# Mutating a nanobody against a PIN domain protein

The target is a putative nucleic acid-binding protein from Hyphomicrobiales that contains a PIN domain.

Target sequence: MKVLADTSIWIDHFRRTDGRLAGLLDHGDIVIHPFVIGELLLGRVSKASDMLDELNLLPKATIASNSEVLEFIVKRKLSGLGIGCVDAHLLASTMLTVEATIWTRDKRLLAAARSLKLAADIQ

Starting nanobody, numbered sequentially rather than by an antibody scheme: EVQLLESGGGLVQPGGSLRLSCAASGRTKRIIYMAWFRQAPGKERELVSEINRALNADYADSVKGRFTISRDNSKNTLYLQMNSLKPEDTAVYYCNADSMSSSSGADYWGQGTLVTVSS

Predicted structure:
Amino acid sequence: MKVLADTSIWIDHFRRTDGRLAGLLDHGDIVIHPFVIGELLLGRVSKASDMLDELNLLPKATIASNSEVLEFIVKRKLSGLGIGCVDAHLLASTMLTVEATIWTRDKRLLAAARSLKLAADIQ
Amino acid sequence: EVQLLESGGGLVQPGGSLRLSCAASGRTKRIIYMAWFRQAPGKERELVSEINRALNADYADSVKGRFTISRDNSKNTLYLQMNSLKPEDTAVYYCNADSMSSSSGADYWGQGTLVTVSS
Repeated sequence: MKVLADTSIWIDHFRRTDGRLAGLLDHGDIVIHPFVIGELLLGRVSKASDMLDELNLLPKATIASNSEVLEFIVKRKLSGLGIGCVDAHLLASTMLTVEATIWTRDKRLLAAARSLKLAADIQ
Repeated sequence: EVQLLESGGGLVQPGGSLRLSCAASGRTKRIIYMAWFRQAPGKERELVSEINRALNADYADSVKGRFTISRDNSKNTLYLQMNSLKPEDTAVYYCNADSMSSSSGADYWGQGTLVTVSS
């Protein structure tokens, strides 16, 4: 089972190493989304080029196009759940990535992921 | 385009078992959900079970514990194991696939396979 870790998981890991994320990385079970990379880079005060290089070595999630995500939001009734557009892109990509779940500590994204049966069983 | 082909329907006695299969072909890599629906004579088509690409499944209350949906992502094949069959399960069973697409309502349907449960 592949796991897409959202920005919240990566931020917590950079502050204090998360053994669960480290274990998934070691087994090649983490996939990354370009929007997660972008959010992490925007929060960086230094060494952004090194971070970009390291994150680009990870396996990539399957990407949904902008128009596919718009239709996905409507069809799966994601409106009014308090999630952002980046969150919707992550959910759509998780749905498309073979045998993948999403790992997040954001309560609203977690609830949306649970409604789609895409939430990773990780605390 | 996605084509769906069901098989495995037939006549079975109450308490018996059947296994339905649905082979998907064509542009299958963007299929996000697959599902079984059924339609009994004089009734509306109803969702029986669905499964996503993460292999997480959901079931109608009337079939929980008796039916098991499964999906082989490498073969693009959907299965329904039906155990402890009842006369109420008699229906045409349809395979359904939901594809991630820029078109609303781009669901794909098979032709259906008849399941008859009677003495």

All structures and binding outcomes here are computed predictions, not measurements.

## Glycine 105 to tyrosine

Would changing the binder's glycine 105 to tyrosine make it worse or better at binding the target?

Much worse, the prediction says. Gly105 in CDR3 only grazes target Lys75. Tyrosine rests against target Glu71, Phe72 and Lys75 and adds a backbone hydrogen bond to Glu71, while binder Asp107 loses its salt bridge to Lys75. The added contacts do not pay off, perhaps because the loop needs glycine's small size or flexibility. The starting design remains the running best.

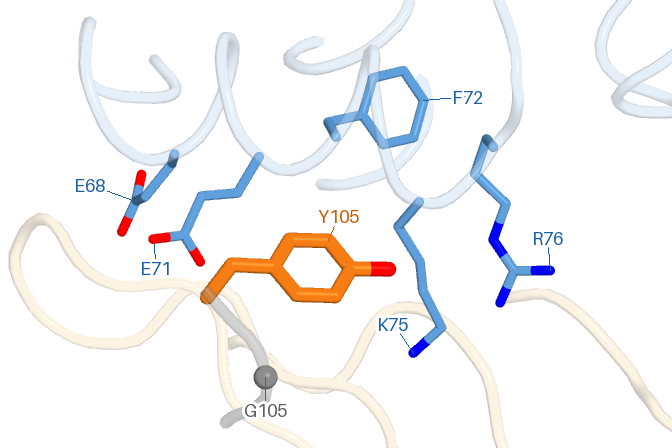
Glycine 105 to tyrosine near target Glu71, Phe72 and Lys75, with the old binder overlaid on the new pose, the old residue gray, the new orange and the target's residues blue. Here and below, any dashes link polar atoms that lie close in one sampled model; only those that persist from model to model count as bonds in the text.

## Arginine 53 to leucine and serine 104 to glycine

Does changing arginine 53 to leucine and serine 104 to glycine make the complex less stable?

No, its predicted stability rises, and this variant becomes the running best. In CDR2, Leu53 keeps arginine's contact with target Leu96 and its backbone hydrogen bond to target Glu99. In CDR3, Gly104 gives up a hydrogen bond to target Glu71. Elsewhere, binder Asp58 gains a salt bridge to target Lys117, and binder Asp107 loses its bridge to target Lys75. Leucine may suit its nonpolar neighbor better, but neither mutation can be credited alone.

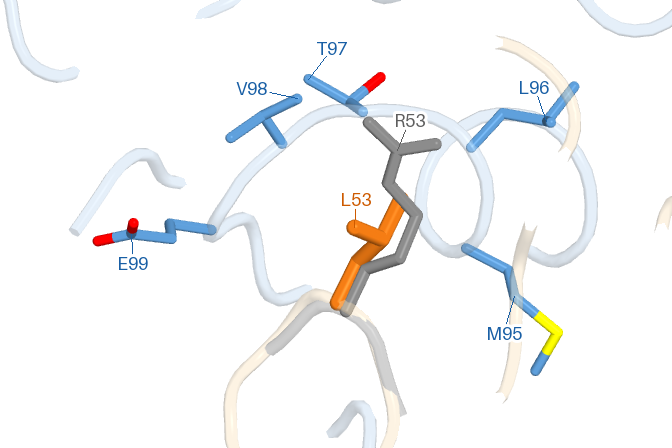
Arginine 53 to leucine beside target Leu96, Val98 and Glu99.

## Serine 101 to tyrosine

If we change serine 101 to tyrosine, do we lose affinity?

Yes, predicted affinity falls sharply, so serine stays. Ser101 in CDR3 lightly touches target Glu68 and Glu71. The variant cannot be placed reliably on the target, leaving no new contacts to explain the loss.

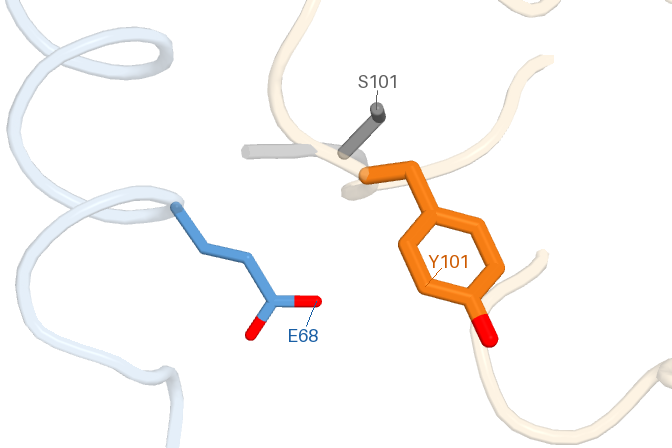
Serine 101 to tyrosine near target Glu68.

## Arginine 30 to phenylalanine and asparagine 52 to tryptophan

Does changing arginine 30 to phenylalanine and asparagine 52 to tryptophan weaken or strengthen binding?

It greatly weakens modelled binding, and neither mutation is kept. Arg30 in CDR1 forms a salt bridge with target Glu68 and lies against Leu96, while Asn52 in CDR2 hydrogen bonds to the backbone of target Lys117. The variant's position is uncertain. Lost charge at 30, crowding at 52 or both could be responsible.

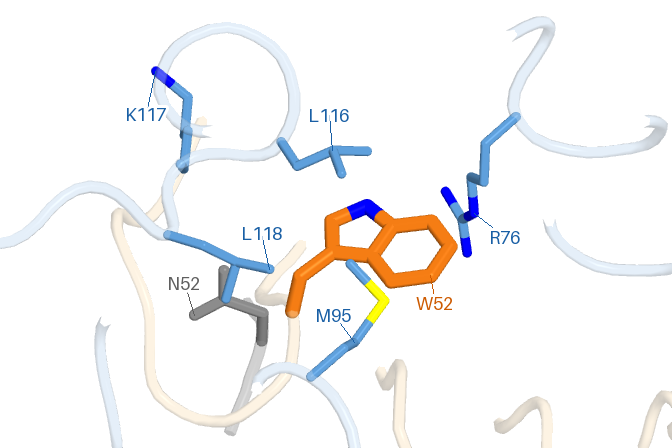
Asparagine 52 to tryptophan, overlaid on the earlier pose near target Met95, Leu116 and Lys117.

## Asparagine 56 to arginine

Is the asparagine 56 to arginine variant likely to gain or lose affinity?

It is predicted to gain, and becomes the running best. Asn56 in CDR2 rests against target Lys117 and hydrogen bonds to its backbone. Arginine keeps both contacts, adding a hydrogen bond to the backbone of target Ala119 and a salt bridge with Asp121. Its length and positive charge probably let it engage partners beyond asparagine's reach.

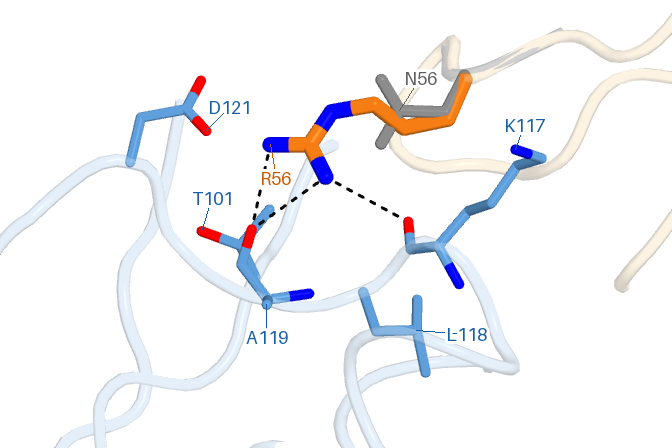
Asparagine 56 to arginine with target Lys117, Ala119 and Asp121.

## Alanine 57 to threonine and aspartate 98 to threonine

Would changing alanine 57 to threonine and aspartate 98 to threonine make binding worse or better?

Far worse in the prediction, so both are dropped. Ala57 in CDR2 only brushes target Lys117, but Asp98 in CDR3 forms salt bridges with target Lys75 and Arg76. Neither threonine holds a consistent target contact. Losing the bridges is the likelier cause, though this pair cannot establish that.

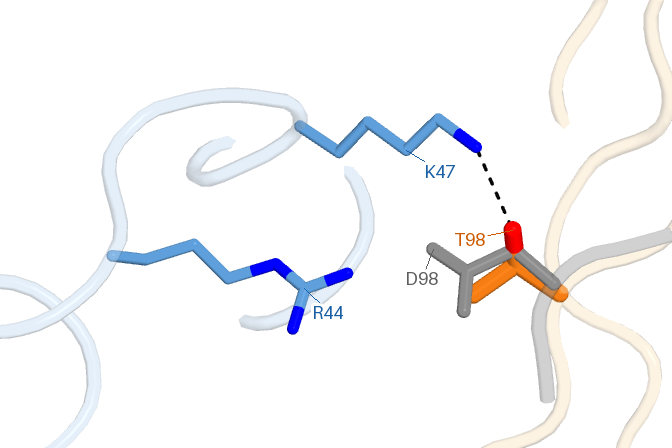
Aspartate 98 to threonine, with the old binder overlaid on the new pose near target Arg44 and Lys47.

## Glycine 104 to arginine

Does changing glycine 104 to arginine make the association less stable?

No, computed stability is about the same, and the running best keeps glycine. Gly104 hardly reaches target Glu71, whereas arginine forms a salt bridge with it and lies against target Val74 and Lys75. Binder Ser101 also gains a hydrogen bond to target Glu68. The cost of immobilizing a long side chain and stripping away its water may cancel these gains.

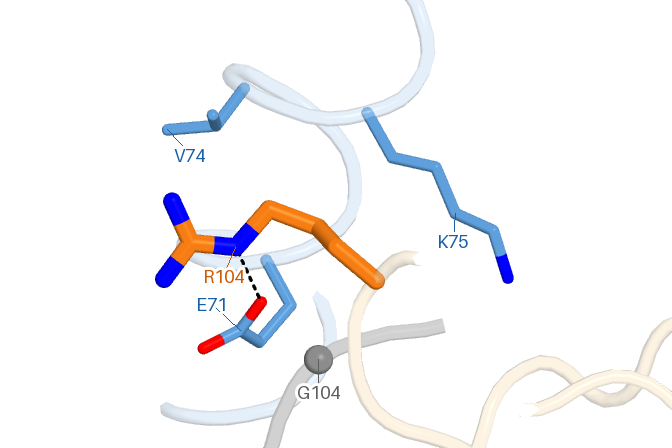
Glycine 104 to arginine, with the old binder overlaid on the new pose near target Glu71, Val74 and Lys75.

## Arginine 30 to glutamine and leucine 53 to glutamate

If we change arginine 30 to glutamine and leucine 53 to glutamate, do we lose affinity?

Yes, expected affinity drops steeply, and the running best stands. No dependable bound arrangement emerges. Glutamine lacks the charge for Arg30's salt bridge to target Glu68, and glutamate would put a charge where Leu53 meets the nonpolar target residues Leu96 and Val98. Either could hurt.

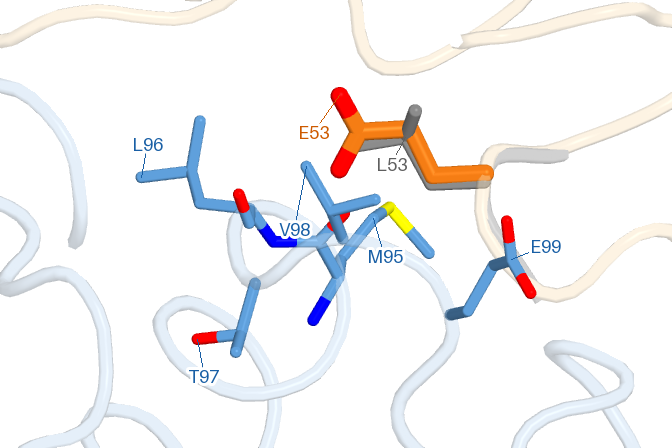
Leucine 53 to glutamate, overlaid on the earlier pose near target Leu96, Val98 and Glu99.

## Aspartate 98 to isoleucine

Does changing aspartate 98 to isoleucine weaken or strengthen binding?

It severely weakens predicted binding, so aspartate stays. The variant has no reliable placement, and a nonpolar side chain cannot replace the salt bridges to target Lys75 and Arg76. Made alone, this mutation supports what the threonine variant suggests: these basic residues favor an acidic partner.

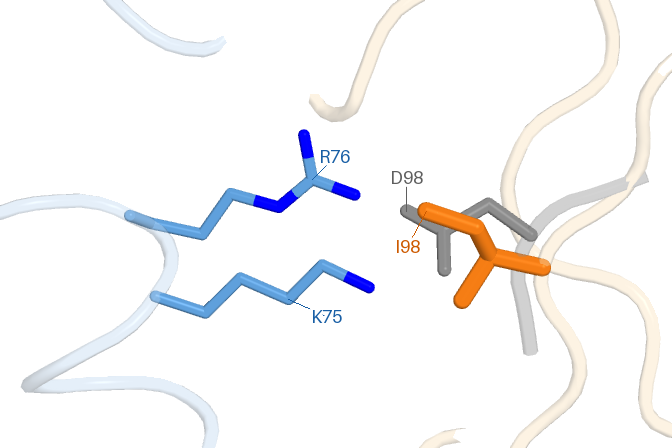
Aspartate 98 to isoleucine, overlaid on the earlier pose beside target Lys75 and Arg76.

## Isoleucine 31 to valine and tyrosine 33 to isoleucine

Is a variant with isoleucine 31 to valine and tyrosine 33 to isoleucine likely to gain or lose affinity?

A gain is predicted, and both CDR1 mutations join the running best. Position 31 has no lasting target contact before or after. Tyr33 lies against target Arg76 and Met95 and hydrogen bonds to the backbone of Leu116, while isoleucine merely skims Arg76. The contacts do not explain the improvement, and the two mutations' effects cannot be separated.

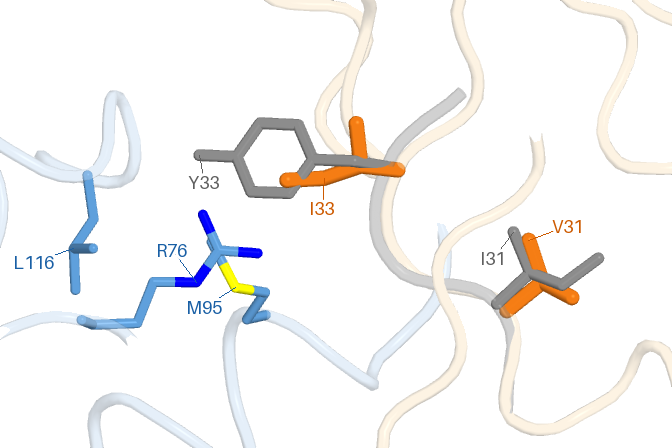
Tyrosine 33 to isoleucine and isoleucine 31 to valine, with target Arg76, Met95 and Leu116.

## Lysine 29 to valine and alanine 54 to arginine

Would changing lysine 29 to valine and alanine 54 to arginine make a worse or better binder?

A much worse one, as modelled, so neither is kept. Lys29 in CDR1 grazes target Leu96. Ala54 in CDR2 sits lightly among target residues including Glu99, Ala100, Lys117 and Leu118. Arginine may be too large for that space, although the variant's placement is too uncertain to tell.

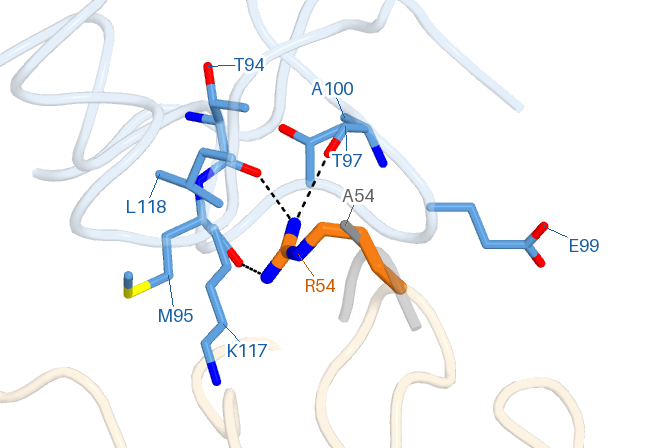
Alanine 54 to arginine near target Glu99, Ala100, Lys117 and Leu118.

## Alanine 54 to valine and serine 101 to lysine

Does changing alanine 54 to valine and serine 101 to lysine destabilize the complex?

Yes, it is predicted to be far less stable, and the running best is unchanged. Both original residues touch the target only lightly, and the variant finds no convincing position. Another loss with a larger residue at 54 suggests limited room there, but binder Lys101 could also contribute.

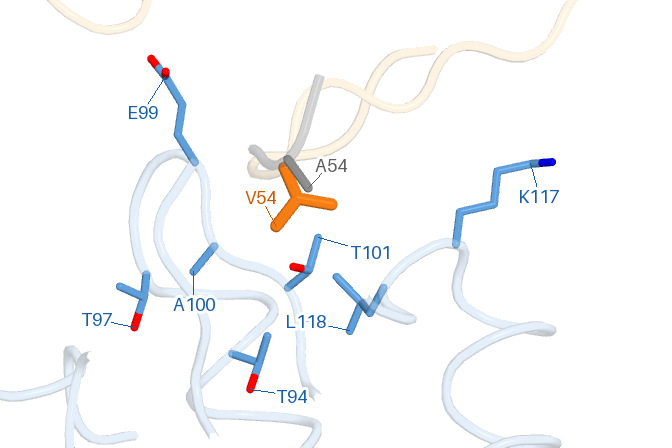
Alanine 54 to valine, overlaid on the earlier pose near target Glu99, Ala100, Lys117 and Leu118.

## Leucine 53 to arginine and serine 101 to arginine

If we change leucine 53 to arginine and serine 101 to arginine, do we lose affinity?

No, predicted affinity roughly holds, though the variant does not replace the running best. Arg53 loses leucine's contact with target Val98, keeps those with Leu96 and Glu99, and hydrogen bonds to Leu96's backbone. Arg101 trades serine's light contacts for a spot near the like-charged target Lys75, which binder Asp98 now also presses against. The effects may offset each other, but position 101 can evidently hold a large residue in this setting.

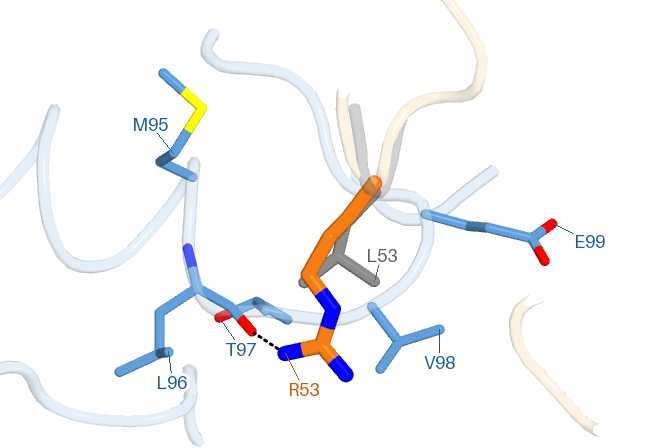
Leucine 53 to arginine beside target Leu96, Val98 and Glu99.

## Leucine 53 to isoleucine

Does changing leucine 53 to isoleucine weaken or strengthen binding?

It weakens computed binding greatly, so leucine stays. Isoleucine keeps the contact with target Val98 and the backbone bond to Glu99, but meets Met95 and Thr97 in place of Leu96. Binder Ile33 also settles against target Met95. Both leucine and arginine reach Leu96, so isoleucine's branching next to the backbone may spoil a useful fit.

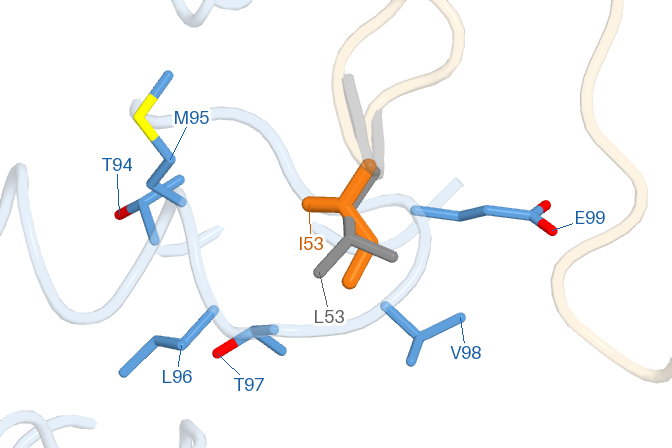
Leucine 53 to isoleucine beside target Met95, Leu96, Thr97 and Val98.

## Lysine 29 to serine

Is the lysine 29 to serine variant likely to gain or lose affinity?

Probably neither: predicted affinity is about level, and the running best keeps lysine. Both residues just brush target Leu96, suggesting that lysine's length and charge add little here.

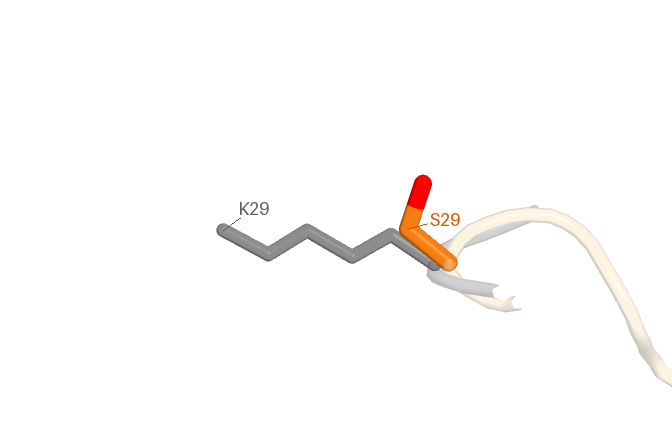
Lysine 29 to serine, with no target residue close enough to draw.

## Methionine 100 to asparagine

Would changing methionine 100 to asparagine make binding worse or better?

Far worse, by prediction, so methionine stays. Met100 in CDR3 nestles against target Glu68, Phe72, Ala92 and Leu96, a largely nonpolar patch on the helices. The variant cannot be positioned with confidence. Shorter, polar asparagine probably fails to fill that patch.

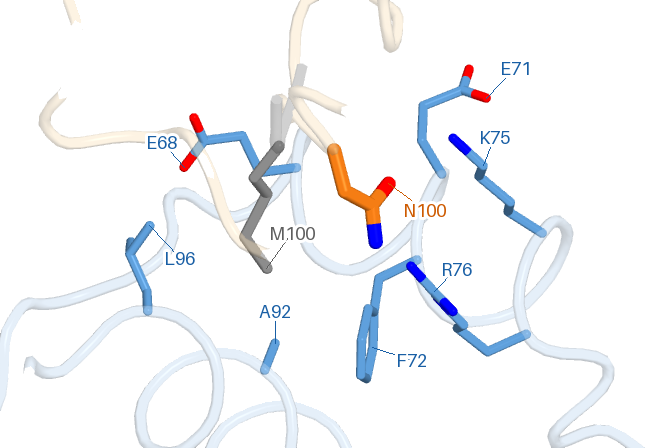
Methionine 100 to asparagine, overlaid on the earlier pose near target Glu68, Phe72, Ala92 and Leu96.

## The best design and what the target favors

The best design carries isoleucine 31 to valine, tyrosine 33 to isoleucine, arginine 53 to leucine, asparagine 56 to arginine and serine 104 to glycine. It is predicted to bind far better than the starting nanobody, with a confidently modelled interface.

Final sequence: EVQLLESGGGLVQPGGSLRLSCAASGRTKRVIIMAWFRQAPGKERELVSEINLALRADYADSVKGRFTISRDNSKNTLYLQMNSLKPEDTAVYYCNADSMSSSGGADYWGQGTLVTVSS

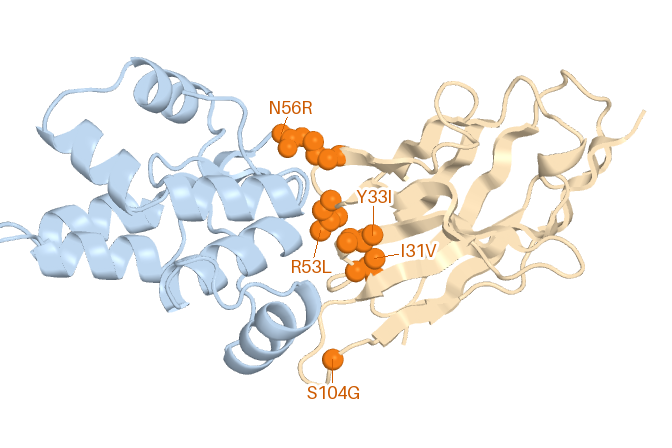
The final complex, with the target pale blue, the binder pale orange and the mutated side chains as orange spheres.

The predictions favor a nonpolar center. Binder Met100, Ile32 and Leu53 all meet target Leu96, and together also cover Phe72, Ala92, Met95 and Val98. Around it they favor complementary charges: binder Asp98 with target Lys75 and Arg76, binder Arg56 with target Asp121, and probably binder Arg30 with target Glu68, though Arg30 is only changed in paired mutations. Hydrogen bonds from binder Asn52 and Arg56 to the target backbone, and from framework Asn73 to target Glu99, add to the interface.

The predictions disfavor removing the charge at binder position 98, a short polar residue at 100, isoleucine at 53, tyrosine at 101 or 105 and, less certainly, larger residues at 54. Extra contacts alone are a poor guide: those added at 104 and 105 bring no predicted gain, while the variant that sheds contacts at 33 improves.